The target was the lichenan-specific phosphotransferase enzyme IIA component from the Terrabacteria group.

Target sequence: MAEEESMELISFGIVASAGQARSLAMEAIAQAREGDIEGARKTLEESREVGLQAHDEQTKLLSREASGDHVPVDVLLVHAQDHLMTSMLCQDLAEEIIALHERIAAK

Starting nanobody, numbered sequentially: QVQLVESGGGLVQPGGSLRLSCAASGFDFEYYFINWVRQPPGKGLEWVSGIFVEFNYITYADSVEGRFTIIRDNDKKMVYLQMTSLKTEDTAVYYCAREKPGYFPGSGRDFDVEGQGTQVTVSS

Modelled complex:
């Protein structure tokens, strides 16, 4: 009961941070599309900072498991991991897309 | 452009109802806390309600719980504040505000995007 509520809040937090990181990465792409390359890179940096928060929470869960304190797994936690992984991929692709917009603007 | 735009304010009598709208654009609003805050005449900002849209995770200030309902519409990127049983102390400018990224659960205090505000006046 207390464990289930704690795990739910942790999973919510991972989804929130990962989702916000993805949203910021998409904002960065939009800024680059409008020609604001410097703003795009600043926004992507913010995205990576927020995304590290989700990664740090996942790392705490892994450390807990490694210490013998089993972490219960449910659909919400799996959903959180999906958001973490897809947000990281989105950030990597956003960096490449920003670079493309920079080349286009230079022409 | 990241934006929040409020509408729906007006003049109502005590006991009346009013529905405020907040239109979001330029970001994936479902992954943020979206809040209603208000500024009564001559006073500072007062947090009213917040929602984390993706999970429909909703909180209310004690002063409005039971009378106000925050509602999402993900397809239209809208958040509403349905106000009922309005009192004269609910008179304020109401703002829709996005909470600063990086926190869950939300604090209700740190906002990085705000709308222009919409006036609600409760008077006989």
């Amino acid at each position: 009961m207390a464990e289930e509520e704690s795990m739910e809040l942790i999973s919510f937090g991972i989804v929130a941070s990962a989702g916000q990181a993805r949203s910021l990465a998409m904002e960065a792409i939009a800024q680059a599309r409008e020609g604001d390359i410097e703003g795009a890179r600043k926004t992507l940096e913010e995205s990576r900072e927020v995304g590290l928060q989700a990664h740090d929470e996942q790392t705490k869960l892994l450390s807990r498991e490694a210490s013998g304190d089993h972490v219960p797994v449910d659909v919400l936690l799996v959903h959180a991991q999906d958001h973490l992984m897809t947000s990281m991929l989105c950030q990597d692709l956003a960096e490449e897309i920003i670079a493309l917009h920079e080349r286009i603007a230079a022409k | 452009q990241v934006q929040l735009v409020e509408s729906g304010g007006g003049l109502v009598q005590p006991g009346g109802s009013l529905r405020l709208s907040c239109a979001a654009s330029g970001f994936d609003f479902e992954y943020y806390f979206i809040n209603w805050v208000r500024q009564p005449p001559g006073k500072g900002l007062e947090w009213v309600s917040g929602i984390f849209v993706e999970f429909n995770y909703i909180t209310y200030a004690d002063s409005v719980e039971g009378r106000f309902t925050i509602i999402r519409d993900n397809d239209k990127k809208m958040v509403y504040l349905q106000m009922t049983s309005l009192k004269t102390e609910d008179t304020a400018v109401y703002y829709c505000a996005r909470e600063k990224p990086g926190y869950f659960p939300g604090s209700g205090r740190d906002f990085d995007v705000e709308g222009q505000g919409t006036q609600v006046t409760v008077s006989s």

All structures and outcomes here came from computation, and none was measured experimentally.

In the first step, binding after P101F was predicted to be far worse than that of the starting design, our baseline. The binder's Pro101 had rested against target Leu24, whereas the variant could not be placed reliably. Perhaps the phenyl ring was too large, or the loop needed proline's rigidity.

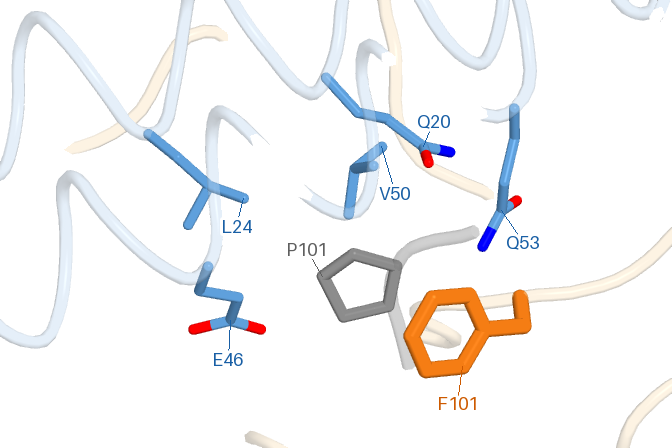
P101F, overlaid on the earlier pose near target Gln20, Leu24 and Val50, with the old side chain gray, the new one orange and target residues blue. Each close-up shows one of several predicted models, with close polar atoms joined by dashes; the text counts only contacts that most of the models share.

Carrying D28N+E54D, the modelled complex appeared less stable than the baseline. The binder's Asp28 had formed a salt bridge with target Arg22, and its Glu54 had grazed target His79. One edit removed a charge and the other shortened a side chain, but with no dependable pose, neither could be singled out.

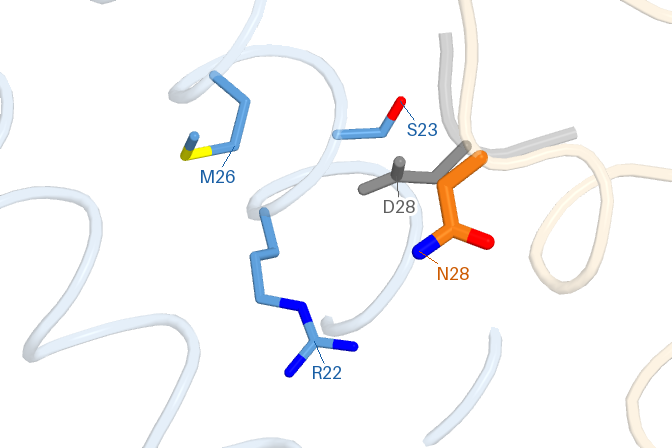
D28N beside target Arg22, Ser23 and Met26.

As far as predicted binding went, D28G+F55L was beneficial and became the baseline. Gly28 gave up the salt bridge but kept a backbone hydrogen bond to target Ser23. Leu55 covered target Phe12, Val15 and Leu76 as phenylalanine had. Nearby, binder Phe52 gained packing against target Phe12 and Val15, and binder Glu54 against target His79. The smaller leucine may have let its neighbours settle closer.

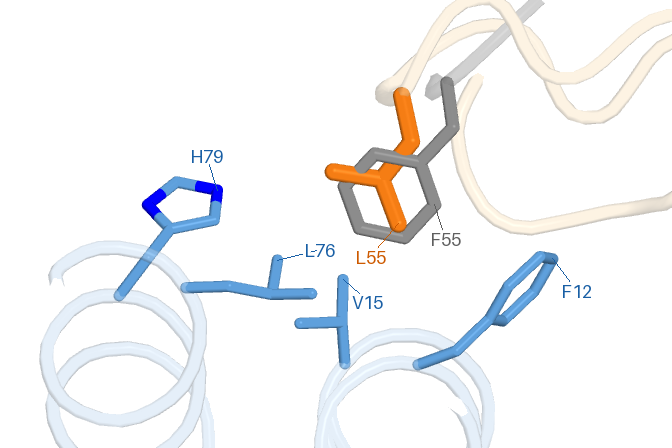
F55L among target Phe12, Val15, Leu76 and His79.

For binding to the target, F27R+E54H was computed to be strongly detrimental. Binder Phe27 had only brushed the target, while Arg27 lay against target Met26. Binder Glu54 had hydrogen-bonded to target His79 and His83, but His54 kept only the first bond, and binder Gly28 lost its bond too. Despite new contacts elsewhere, a carboxylate may have suited the paired histidines better.

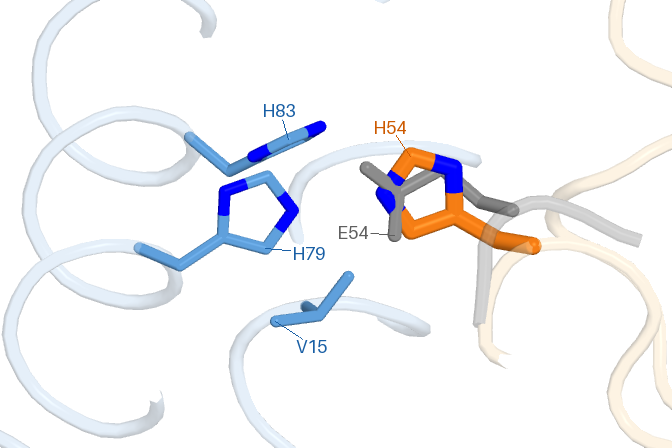
E54H beside target Val15, His79 and His83.

When introduced into this binder, L55F+Y103S impaired predicted binding. The restored Phe55 additionally reached target His79, but binder Tyr31, Phe52 and Glu54 each lost some packing, which suggested crowding. Ser103 also gave up the tyrosine's contact with target Gly13, so this step alone could not separate the edits.

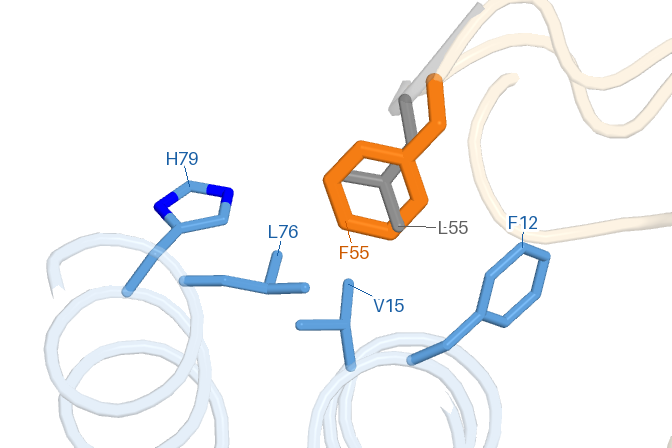
L55F among target Phe12, Val15, Leu76 and His79.

Binding after G28H was expected to be worse than the baseline's. His28 kept the backbone bond to target Ser23 and added packing against that serine and target Met26. The contacts did not explain the loss, although glycine's backbone freedom might have mattered.

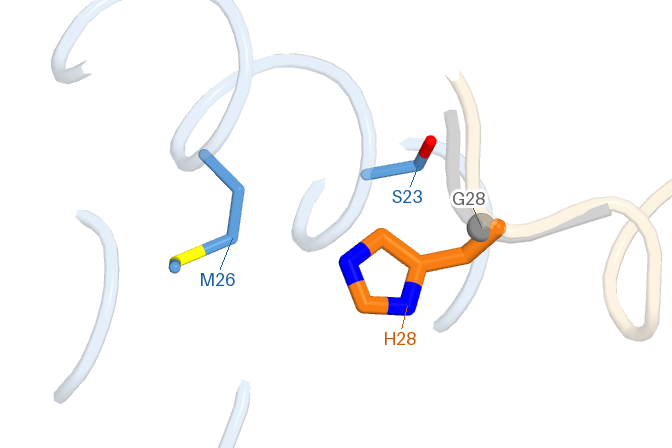
G28H beside target Ser23 and Met26.

With G28E+Y31F+R98D, the modelled complex appeared far less stable and had no trustworthy pose. Binder Tyr31, which had lain against target Gly19, Gln20 and His83, lost its hydroxyl. Binder Arg98 had formed a salt bridge with target Glu27, so aspartate there, along with another new acid at position 28, plausibly brought repulsion.

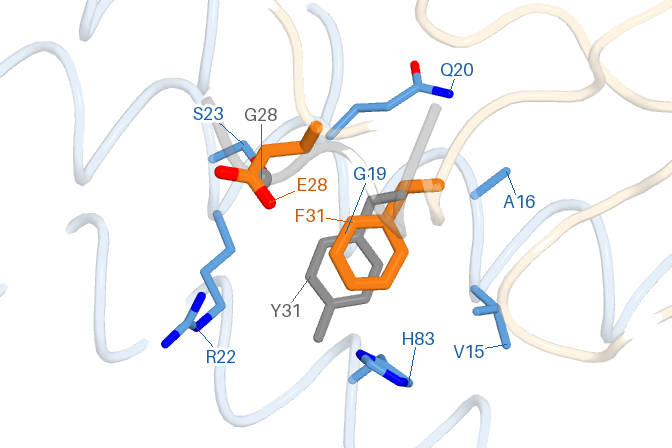
Y31F and G28E near target Gly19, Gln20, Arg22, Ser23 and His83.

As far as binding went, R98Y+G102A was predicted to be very detrimental. Tyr98 replaced the salt bridge with no lasting contact. Binder Gly102 had made a backbone hydrogen bond to target Gln20, which Ala102 scarcely reached. Contacts at binder positions 28, 54 and 55 also disappeared, suggesting a disturbance across the interface.

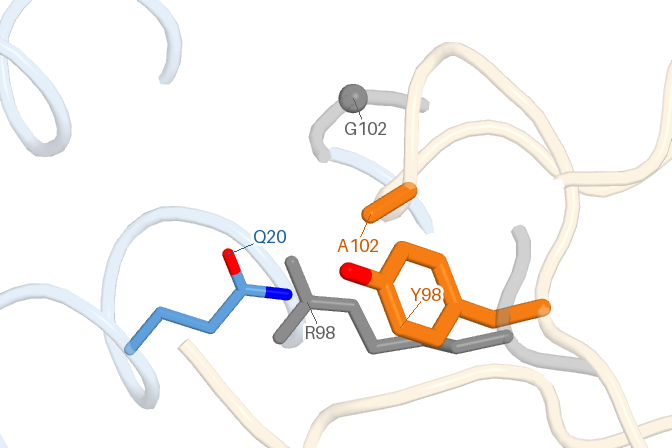
G102A and R98Y with target Gln20, the old binder overlaid on the new pose.

For computed binding, G28D+F104P was highly detrimental. The returning Asp28 only skimmed target Arg22 and Ser23, without its former salt bridge or glycine's backbone bond. Binder Phe104 had no persistent contact in this baseline, and Pro104 merely grazed target Leu9. Although binder Pro105 gained contact with target Gly13, consecutive prolines may have constrained the loop unfavorably.

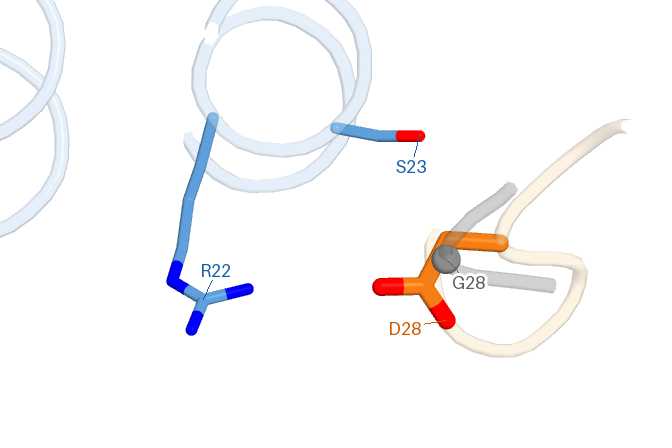
G28D beside target Arg22 and Ser23.

Introducing F27Y+G28L+P101N greatly impaired modelled binding. Tyr27 remained as peripheral as phenylalanine, and Leu28 kept the backbone bond while adding packing against target Arg22 and Ser23. Asn101 lost proline's contact with target Leu24. Together with the first step, this suggested a preference for proline, though the other edits could have contributed.

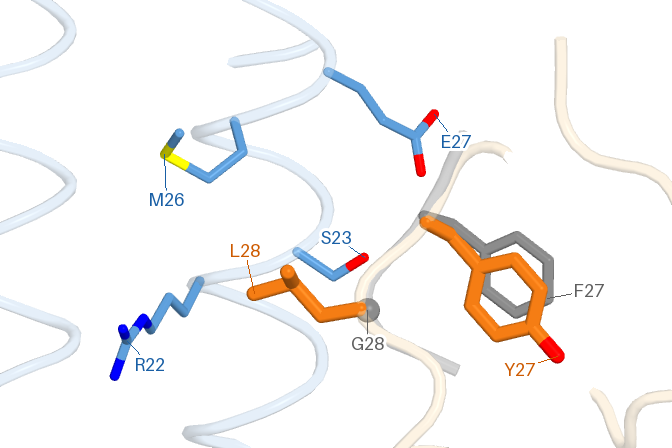
G28L and F27Y near target Arg22, Ser23, Met26 and Glu27.

Binding after Y103S alone was predicted to be better than the baseline's, and the edit was carried forward. The tyrosine's packing against target Gly13 disappeared, as did that of binder Leu55 against target Val15, but binder Gly102 gained a backbone hydrogen bond to target Gln53. A smaller side chain may have let the loop approach this polar partner. The result also implicated L55F in the earlier loss with L55F+Y103S.

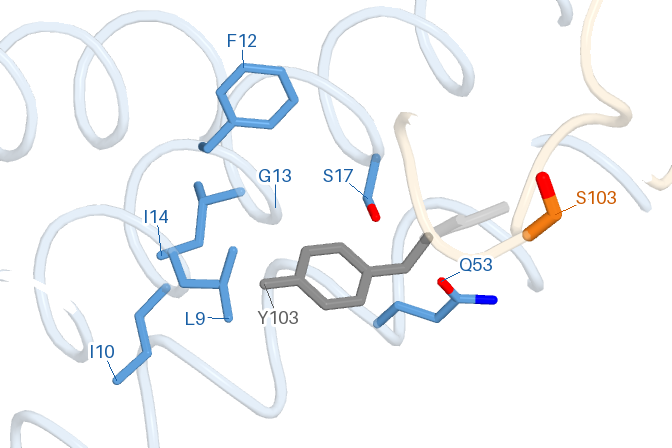
Y103S near target Gly13, Ser17 and Gln53.

Carrying G28N+L55I, the computed complex appeared much less stable than the new baseline, and its arrangement was uncertain. Binder Gly28 had bonded to target Ser23, and binder Leu55 had touched target Phe12 and Leu76. Isoleucine, branching closer to the backbone, may have fitted poorly, but the loss of glycine was another candidate.

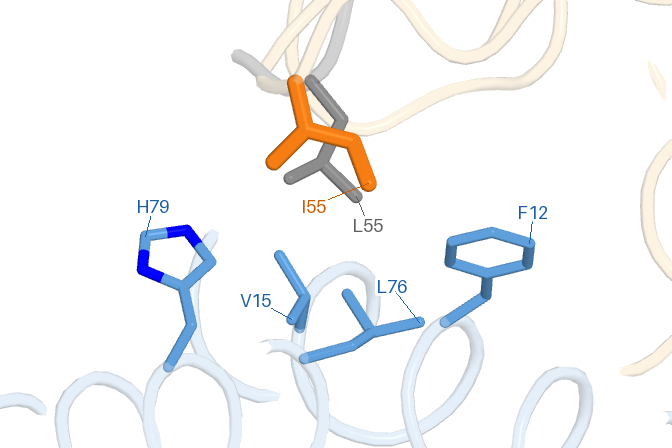
L55I among target Phe12, Val15, Leu76 and His79.

In terms of predicted binding, F27L was severely detrimental. No reliable pose emerged, and the faint contacts of binder Phe27 with target Ser23 and Glu27 did not account for this. The ring may instead have supported the binder's own loop.

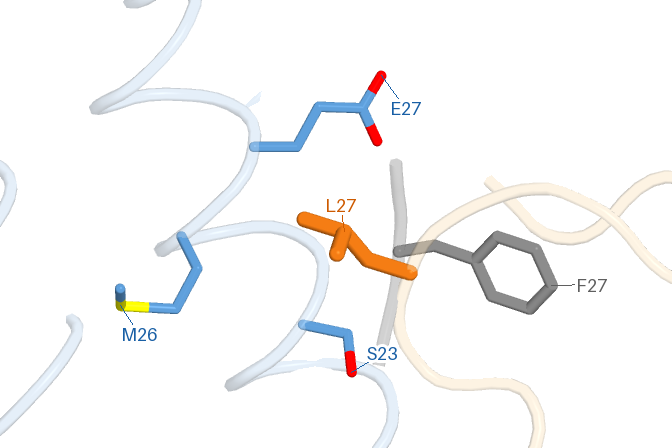
F27L near target Ser23, Met26 and Glu27.

For binding to the target, Y57H+F104Q+P105F was computed to be beneficial and became the baseline. His57 retained tyrosine's packing against target Phe12. Where Phe104 had lacked a steady partner, Gln104 lay against target Gly13 and hydrogen-bonded to its backbone and to target Ser17. Phe105 traded proline's contacts with target Phe12 and Ala16 for Leu9 and Gly13. Binder Ser103 gained a backbone bond to target Gln20, and binder Leu55 regained target Val15. Lacking a side chain, target Gly13 plausibly left its helix accessible to both an amide and a ring, although no edit was tested separately.

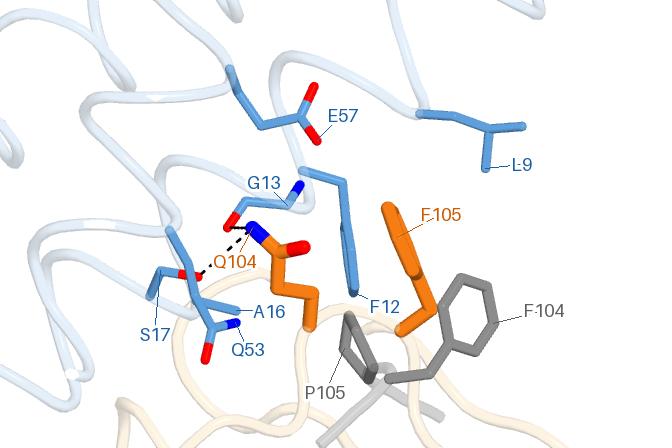
F104Q and P105F near target Leu9, Phe12, Gly13, Ala16 and Ser17.

When introduced, G26T+F52L+S103G sharply impaired predicted binding and left the pose unresolved. Binder Gly26 had made no lasting contact, while binder Phe52 had covered target Phe12, Val15 and Ala16. Leucine may have covered that patch less well, or Gly103 may have loosened the backbone that had bonded to target Gln20.

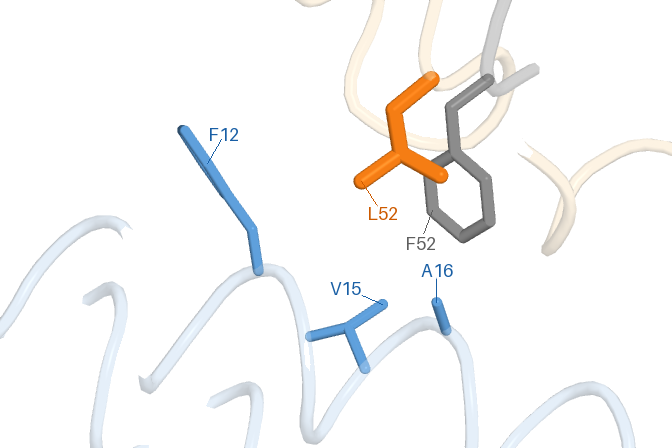
F52L beside target Phe12, Val15 and Ala16.

Binding after Y31N+E54S+R98K was expected to be far worse, with no credible placement on the target. Binder Arg98 had already lost steady target contact by this baseline. Suspicion therefore fell more on removing the broad ring of binder Tyr31 and the carboxylate of binder Glu54, which had linked target His79 and His83.

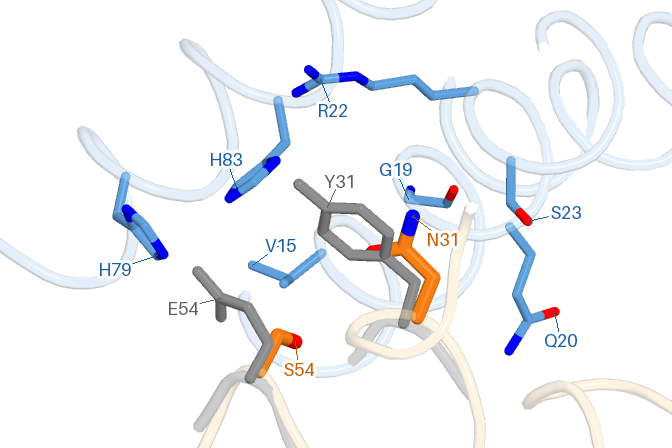
Y31N and E54S, overlaid on the earlier pose near target Gly19, Gln20, His79 and His83.

With G28N alone, the modelled complex appeared less stable than the baseline. Asn28 kept the backbone bond to target Ser23 and added packing there. As with histidine, extra contact brought no benefit, again suggesting that the loop preferred glycine.

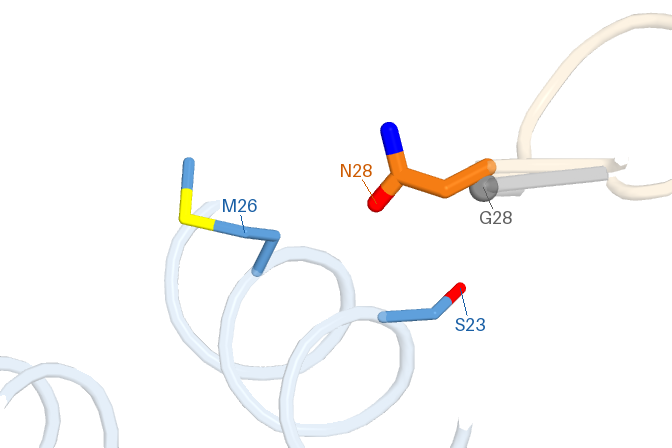
G28N beside target Ser23 and Met26.

As far as predicted binding went, E54Y+Q104W was strongly detrimental. Tyr54 lay against target Val15, His79 and His83 but hydrogen-bonded only to His79. Trp104 touched target Ile10, Gly13 and Glu57 without glutamine's hydrogen bonds. Binder Gly102 also lost its bond to target Gln53, and binder Leu55 its contact with target Val15. Aromatic bulk apparently could not replace the polar interactions.

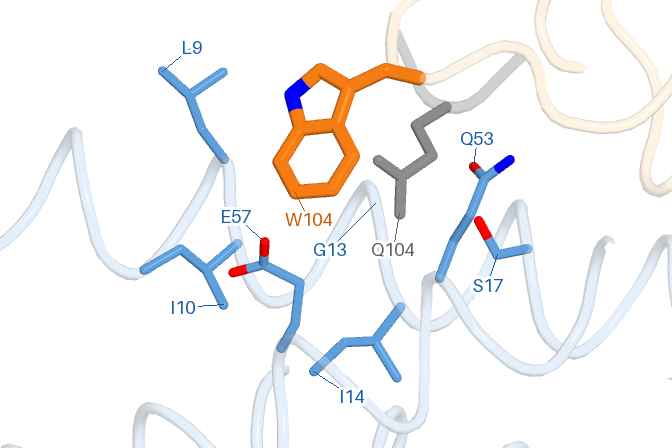
Q104W near target Ile10, Gly13, Ser17, Gln53 and Glu57.

The best design overall carried D28G+F55L+Y57H+Y103S+F104Q+P105F. It had a confidently modelled interface and was predicted to bind far better than the starting nanobody.

Final sequence: QVQLVESGGGLVQPGGSLRLSCAASGFGFEYYFINWVRQPPGKGLEWVSGIFVELNHITYADSVEGRFTIIRDNDKKMVYLQMTSLKTEDTAVYYCAREKPGSQFGSGRDFDVEGQGTQVTVSS

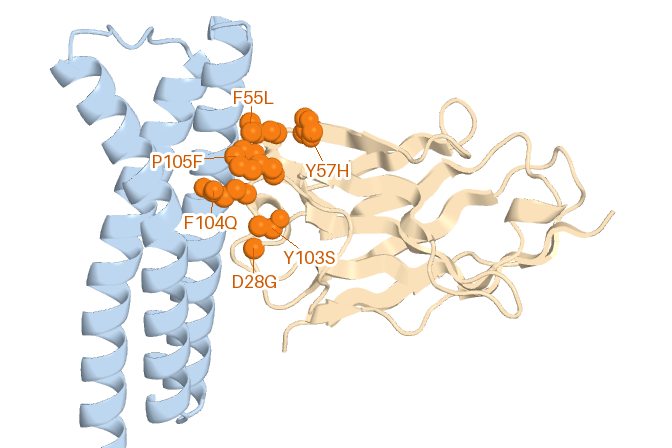
The whole final complex, with the target pale blue, the binder pale orange and side chains that differ from the start as orange spheres.

The predictions favored a binder that covered the target's hydrophobic helical surface at Leu9, Phe12, Val15, Ala16 and Leu76, using rings at binder positions 33, 52, 57 and 105 and leucine rather than phenylalanine at 55. Binder Tyr31 and Tyr32 packed around target Gln20, and binder Pro101 met target Leu24.

They also favored well-placed polar groups: binder Glu54 for target His79 and His83, binder Gln104 for target Gly13 and Ser17, and small residues at binder positions 28, 102 and 103, whose backbones bonded to target Ser23, Gln20 and Gln53. Single edits argued against replacing the binder's Phe27, Gly28 or Pro101. Combined edits argued, less directly, against shrinking its Tyr31 or Phe52, putting an acid at 98, or trading the hydrogen bonds at 54 and 104 for bulk.